Engineer: The target is a peptidase S1 domain-containing protein from Eubacteriales, possibly a single domain of it.

Target sequence: MIGWGTATLGNPSMKKCAFCKYWYDPTCEMIAPSTAGRWKYKMGVKRPCRLKKNVEMKSSISCSNFECKL

Starting nanobody, numbered sequentially along the chain: QVKLQQSGGGLVQPGGSLRLSCAASESISNVNMMGWYRQAPGNQRELVATILRTGKAFYADSVKGRFTISRDNAKNTVYLQMNNLEPGDTAVYYCNLVRGEGGLTFSEYWGQGTQVTVSS

Co-folded model of the target and the binder:
């Protein structure tokens, strides 16, 4: 069930909770680099978002308040 | 414009060790990530290791347990310690630096490359 989605550094595809500094993943276990400028993230994972009163958000959801943790 | 100067490669026997260095022309304390990539003839450049500003390190499966990436902010240098080297590690190794410029904009810089050859 859990697959890896992809994102490109500097691209709107990075605007996902998995890469957001407010989405709970302090050890960065839900993301990994793949090739130069390319990242992957675990899809289907839910974690609290600090900006949404710790409501659990899927890793793949786009967020208007996104700030990149990288 | 960040410049990356690499050193530390060479020829080593299987089972041996090498330490690669990559010195940046500017402070690396606020750099978002630095890493090492490698490219063997006829292959695409592949990720070896990446280290984030926080110190979190990522490794390719093929090098886990054998290679360690580290950084020394005082010397503006990132290192790759390579232990238990195998012939399959033979490649040109490239240092990479990625700096955020604001928003989703990132600048990417590459070192000149250094040859590592593992041969008996």
């Amino acid at each position: 069930m859990i697959g890896w989605g992809t994102a490109t550094l500097g691209n709107p595809s990075m605007k996902k909770c998995a890469f957001c500094k407010y989405w709970y993943d302090p050890t960065c276990e839900m993301i990994a680099p793949s090739t130069a400028g390319r990242w992957k993230y675990k899809m289907g994972v839910k974690r609290p978002c600090r900006l949404k009163k710790n409501v659990e958000m899927k890793s793949s959801i786009s967020c208007s308040n996104f700030e990149c943790k990288l | 414009q960040v410049k990356l100067q690499q050193s530390g490669g060479g020829l080593v026997q299987p089972g041996g060790s090498l330490r690669l260095s990559c010195a940046a022309s500017e402070s690396i304390s606020n750099v978002n990530m630095m890493g090492w990539y490698r490219q063997a003839p006829g292959n695409q450049r592949e990720l070896v290791a990446t280290i984030l500003r926080t110190g979190k390190a990522f490794y390719a499966d093929s090098v886990k347990g054998r290679f360690t990436i580290s950084r020394d902010n005082a010397k503006n240098t990132v290192y790759l310690q390579m232990n238990n080297l195998e012939p399959g590690d033979t490649a040109v190794y490239y240092c990479n630096l990625v700096r955020g410029e604001g928003g989703l904009t990132f600048s990417e810089y590459w070192g000149q490359g250094t040859q590592v050859t593992v041969s008996s």

Analyst: Every structure and outcome here is computed, and none rests on a binding measurement.

Engineer: How would binding shift if the binder took on F58I in CDR2?

Analyst: It is predicted to weaken sharply. Binder F58 rests against target A32, P33 and W39, while the isoleucine design has no reliable bound arrangement. A broad, flat ring probably suits this nonpolar strand surface better than a branched chain.

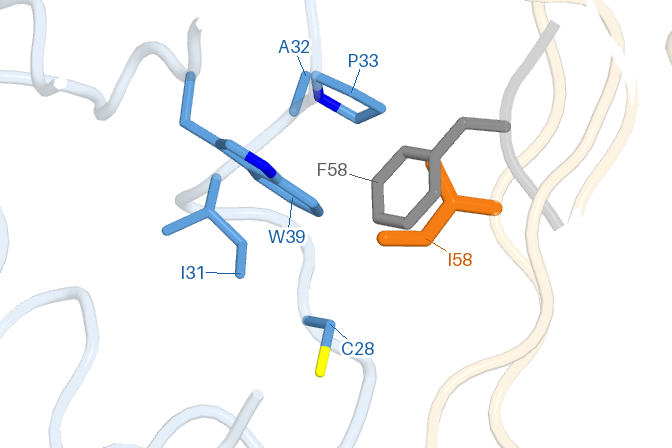
F58I beside target A32, P33 and W39, with the old side chain gray, the new one orange and target residues blue. These views use one predicted model apiece and draw its polar contacts as dashes; some don't hold up in repeat predictions, and the text doesn't count them.

Engineer: What verdict would you give K56R, also in CDR2?

Analyst: Unfavourable; predicted binding goes down. Both side chains hydrogen-bond to the backbone of target T27 and touch C28. Elsewhere, binder N32 stops resting against target L70 while other contacts form, so the cause is unclear.

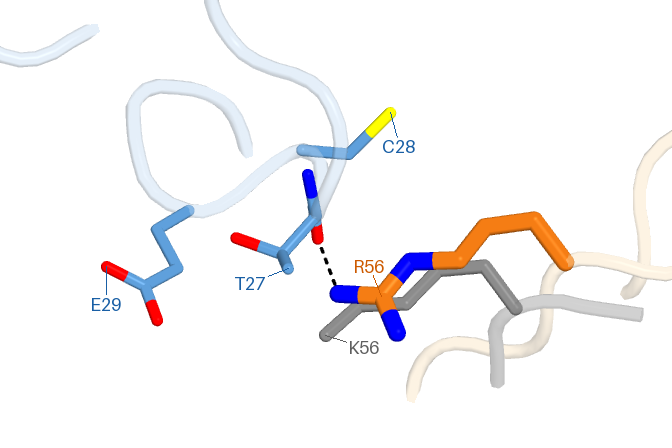
K56R near target T27, C28 and E29.

Engineer: How should the CDR2 variant L52I rank against the parent?

Analyst: About level in predicted binding. Isoleucine keeps leucine's contacts with target W39 and L70, suggesting that either hydrophobic shape fits. The parent stays.

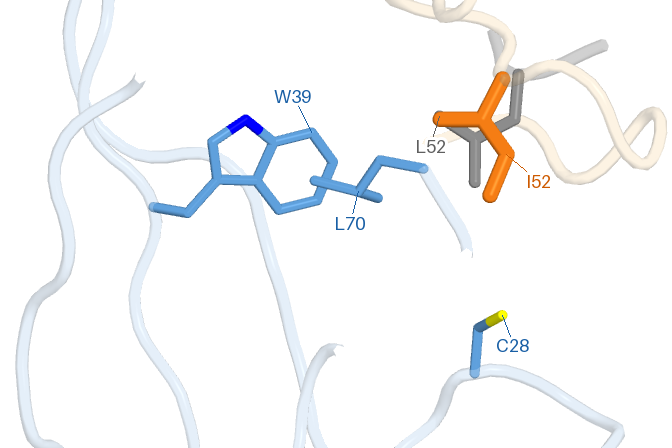
L52I with target C28, W39 and L70.

Engineer: What would F106V in CDR3 do to binding?

Analyst: It would likely weaken. Valine still meets target L9 and G10, but presumably covers less of that loop than the ring does. Binder M33 also loses touch with target L70.

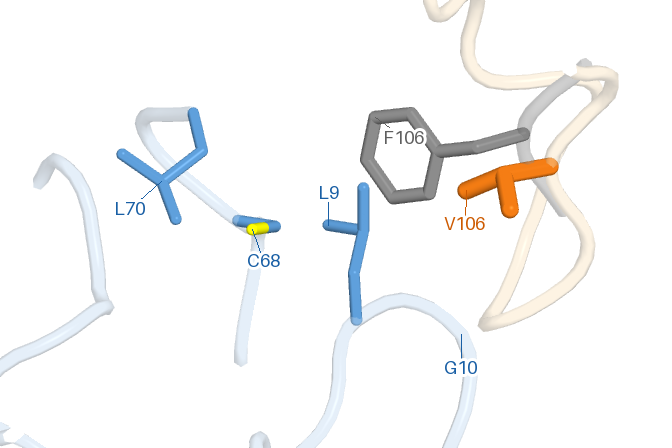
F106V with target L9, G10, C68 and L70.

Engineer: What is your verdict on E108I in CDR3?

Analyst: Neutral; computed binding is about flat. Glutamate only grazes target A36 and G37, and isoleucine grazes G37. Removing the charge without making a firm contact seems to offer little.

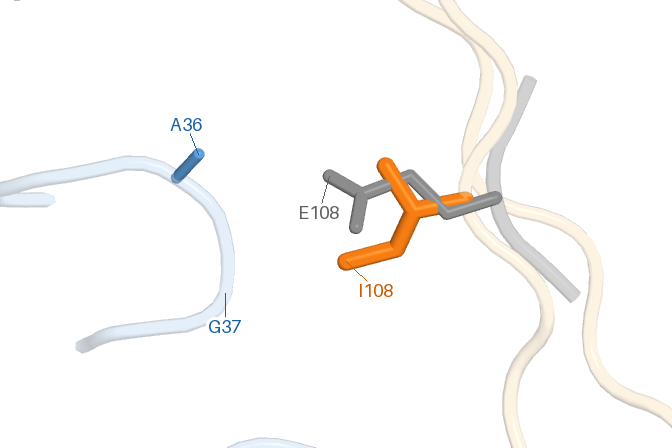
E108I near target A36 and G37.

Engineer: Where does a design with M33I in CDR1 and T50V in CDR2 rank?

Analyst: Above the parent in predicted binding, so both substitutions carry forward. Binder I33 keeps methionine's contacts with target W39 and L70 and adds L9. Binder T50 only skims target P33, whereas V50 settles against P33 and W39. Swapping a hydroxyl for a methyl plausibly suits those nonpolar rings, but neither substitution can be credited alone.

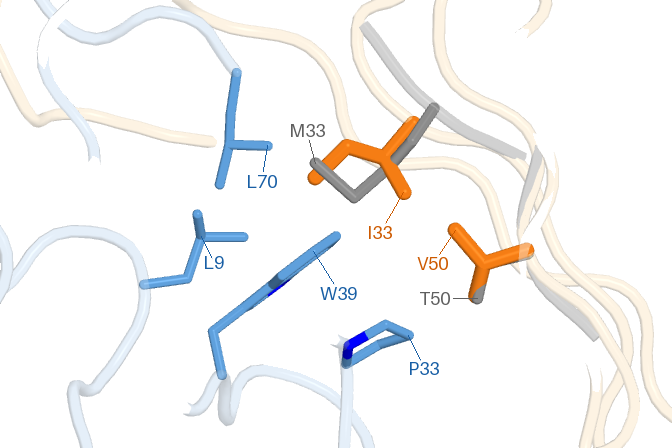
M33I and T50V among target L9, P33, W39 and L70.

Engineer: How would binding respond to S107R in CDR3?

Analyst: It would probably not shift. Neither serine nor arginine makes lasting contact with the target, so the added charge appears to have no partner. The parent keeps serine.

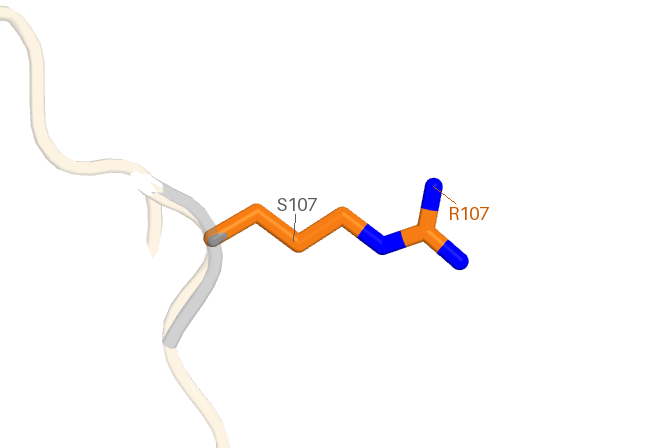
S107R, with no target residue close enough to draw.

Engineer: How do you judge I33F together with F106G?

Analyst: Unfavourable; modelled binding falls. Binder F33 retains target L9 and W39 but loses L70. Glycine at 106 gives up target L9 and G10, and binder L104 also leaves G10. Either a bulky ring at 33 or the missing side chain at 106 could be responsible.

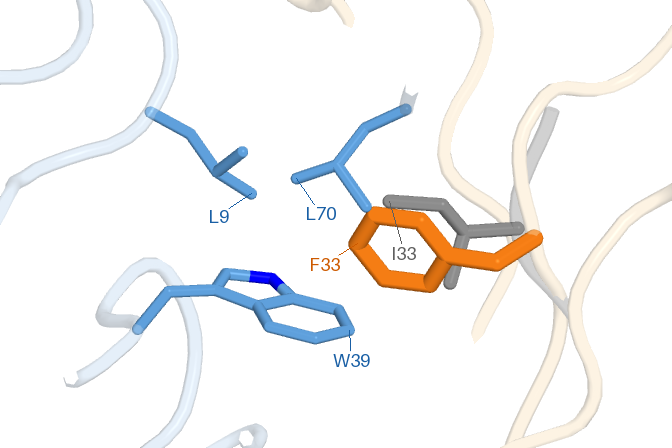
I33F with target L9, W39 and L70.

Engineer: How does K56H with F106I compare with the parent?

Analyst: It ranks lower in predicted binding. Histidine preserves lysine's hydrogen bond to the target T27 backbone and its contact with C28. Binder I106 holds target L9 but not G10, and binder L104 loses target K15. A looser CDR3 grip would fit the earlier F106V result, though histidine may contribute.

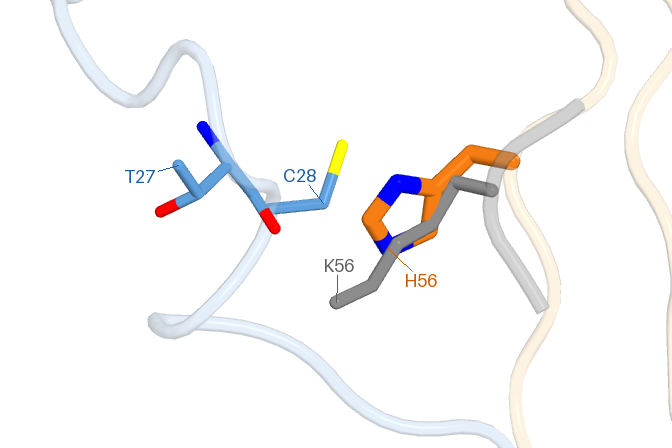
K56H beside target T27 and C28.

Engineer: What happens to binding with N32F in CDR1?

Analyst: It is expected to weaken greatly. Asparagine hydrogen-bonds to the backbone of L70, the target's last residue. Phenylalanine touches target C68 and L70 but cannot form that bond, and binder K56 loses its bond to target T27 too. Nonpolar contact apparently cannot replace this polar anchor.

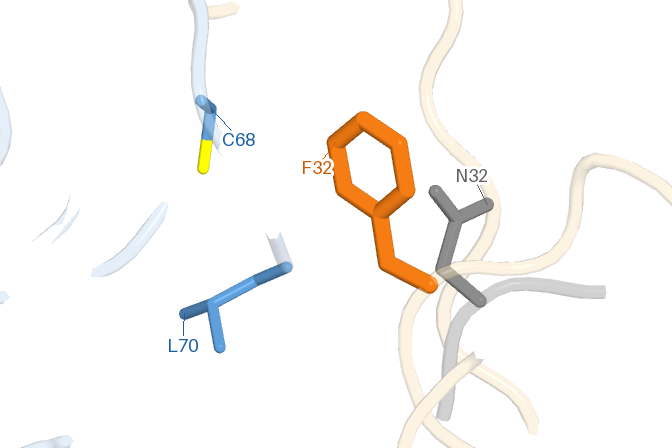
N32F with target C68 and L70.

Engineer: What is the verdict on combining K56R and F58I?

Analyst: Strongly unfavourable; predicted binding drops far. Arginine bonds to the backbone of target P26 instead of T27. Isoleucine touches target C28 and W39 but abandons A32 and P33, while binder V50 loses W39. Each substitution also fared poorly alone on the starting design.

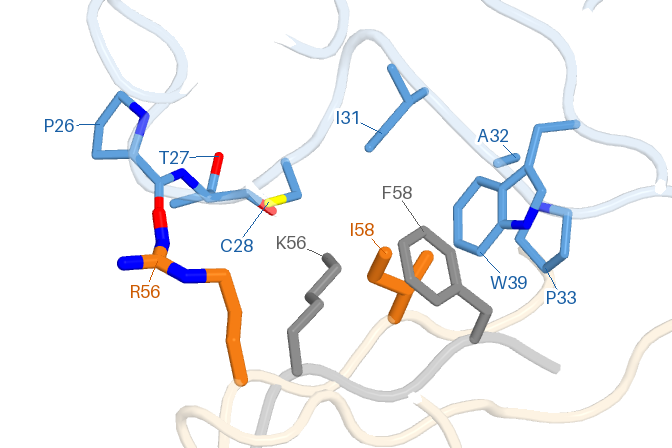
F58I and K56R near target P26, T27, C28, A32, P33 and W39.

Engineer: Where would you place E108M against the parent?

Analyst: Above it in predicted binding, and it becomes the parent. Methionine lies against target A36, which glutamate merely brushes, although binder F106 loses target G10. Since isoleucine made little difference here, a long, flexible nonpolar chain probably matters more than removing the charge.

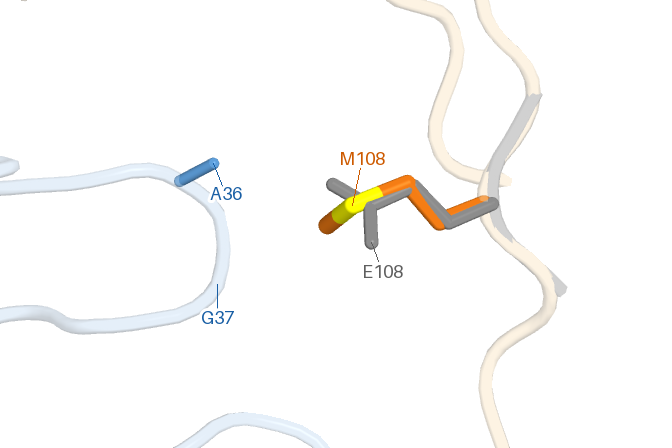
E108M beside target A36 and G37.

Engineer: How would T54I in CDR2 affect binding?

Analyst: It would probably strengthen, so this substitution is kept too. Threonine has no persistent contact, while isoleucine reaches target T27 and C28. Binder L52 gains target C28, and binder F58 gains target I31, which suggests a wider hydrophobic patch. Meanwhile, binder N32 moves its backbone bond from target L70 to K69, binder K56 loses its bond to target T27, and binder I33 leaves target L9.

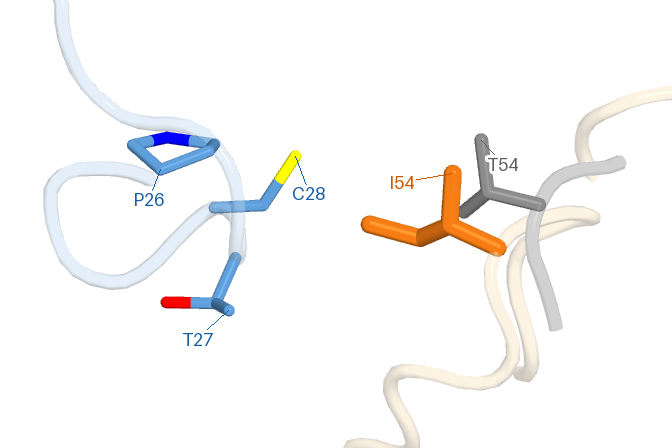
T54I with target P26, T27 and C28.

Engineer: How do you assess F58S?

Analyst: Unfavourable; computed binding declines. The ring spans target I31, A32, P33 and W39, but serine touches only P33. Binder K56 trades the parent's salt bridge with target E29 for backbone bonds to C28 and I31, which seemingly cannot make up for the uncovered surface.

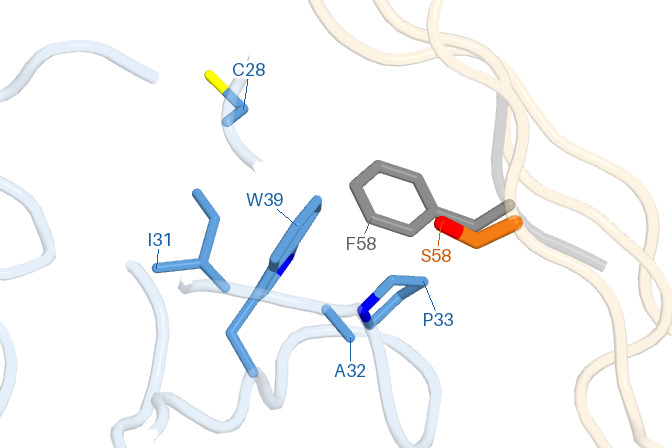
F58S with target I31, A32, P33 and W39.

Engineer: How should I54M with L104P in CDR3 be ranked?

Analyst: Below the parent in predicted binding. Methionine only skims target P26 and C28, where isoleucine sits against T27 and C28. Proline gives up leucine's hold on target G10 and K15, just grazing G10. Both sites loosen, so their effects cannot be separated.

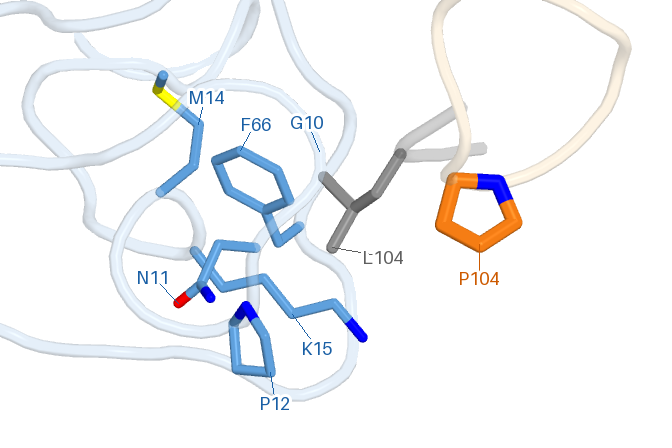
L104P near target G10, P12 and K15.

Engineer: How would binding change with F58L?

Analyst: It would likely weaken a great deal. Leucine keeps target P33 and W39 but loses I31 and A32, and binder V50 slips off W39. Hydrophobicity alone appears insufficient here, although the contacts do not explain why leucine and isoleucine cost more than serine.

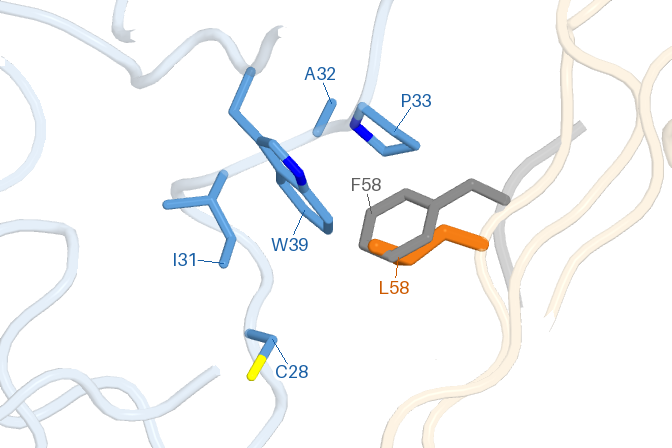
F58L with target I31, A32, P33 and W39.

Engineer: What verdict does L52P get?

Analyst: Very unfavourable; modelled binding falls steeply. Leucine touches target C28, W39 and L70, while proline keeps only L70. Binder I54 also loses target T27, and binder I33 loses target L70. Given that isoleucine was tolerated, proline may be too short or may distort CDR2.

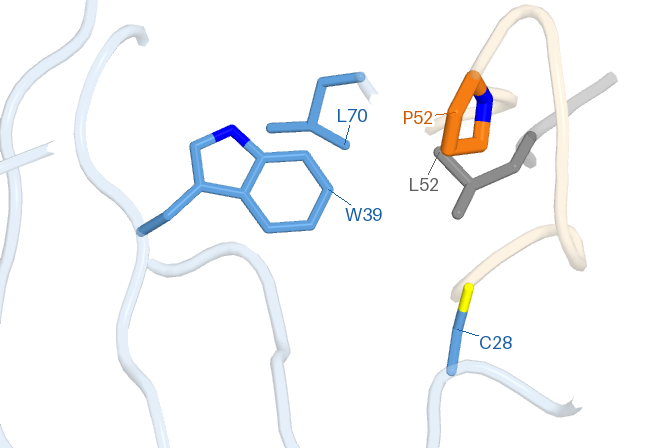
L52P with target C28, W39 and L70.

Engineer: Which design is best overall?

Analyst: The one carrying M33I, T50V, T54I and E108M. It is predicted to bind far better than the start, with a confidently modelled interface.

Its sequence is: QVKLQQSGGGLVQPGGSLRLSCAASESISNVNIMGWYRQAPGNQRELVAVILRIGKAFYADSVKGRFTISRDNAKNTVYLQMNNLEPGDTAVYYCNLVRGEGGLTFSMYWGQGTQVTVSS

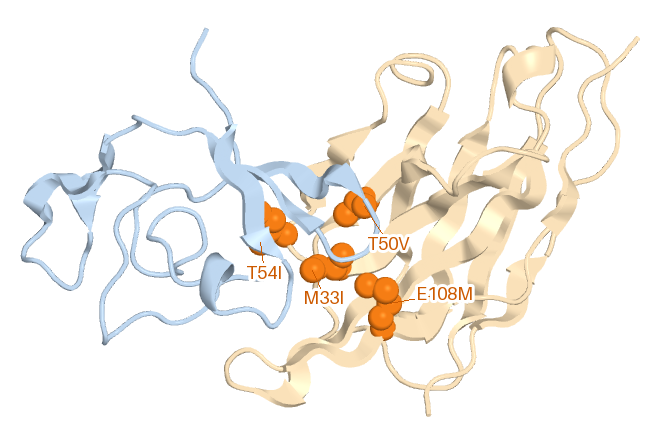
The final complex, with the target pale blue, the binder pale orange and side chains that differ from the start as orange spheres.

Engineer: What does this target want from a binder?

Analyst: The predictions favour broad nonpolar coverage around target P33 and W39. That comes from an aromatic ring at binder 58 and aliphatic side chains at 33, 50 and 52, with framework L47 alongside. Isoleucine at binder 54 extends the patch to target T27 and C28. Methionine at binder 108 joins framework Y37 and W110 against target A36, while binder L104 and F106 cover the target loop around L9, G10 and K15.

They also favour two polar anchors: binder N32 bonding to the backbone at the target's C-terminal end, and binder K56, which finally pairs with target E29. They argue against giving up the ring at binder 58 or 106, or placing phenylalanine at 32, proline at 52 or arginine at 56. Substitutions that make no firm new contact, such as S107R and E108I, are expected to gain little.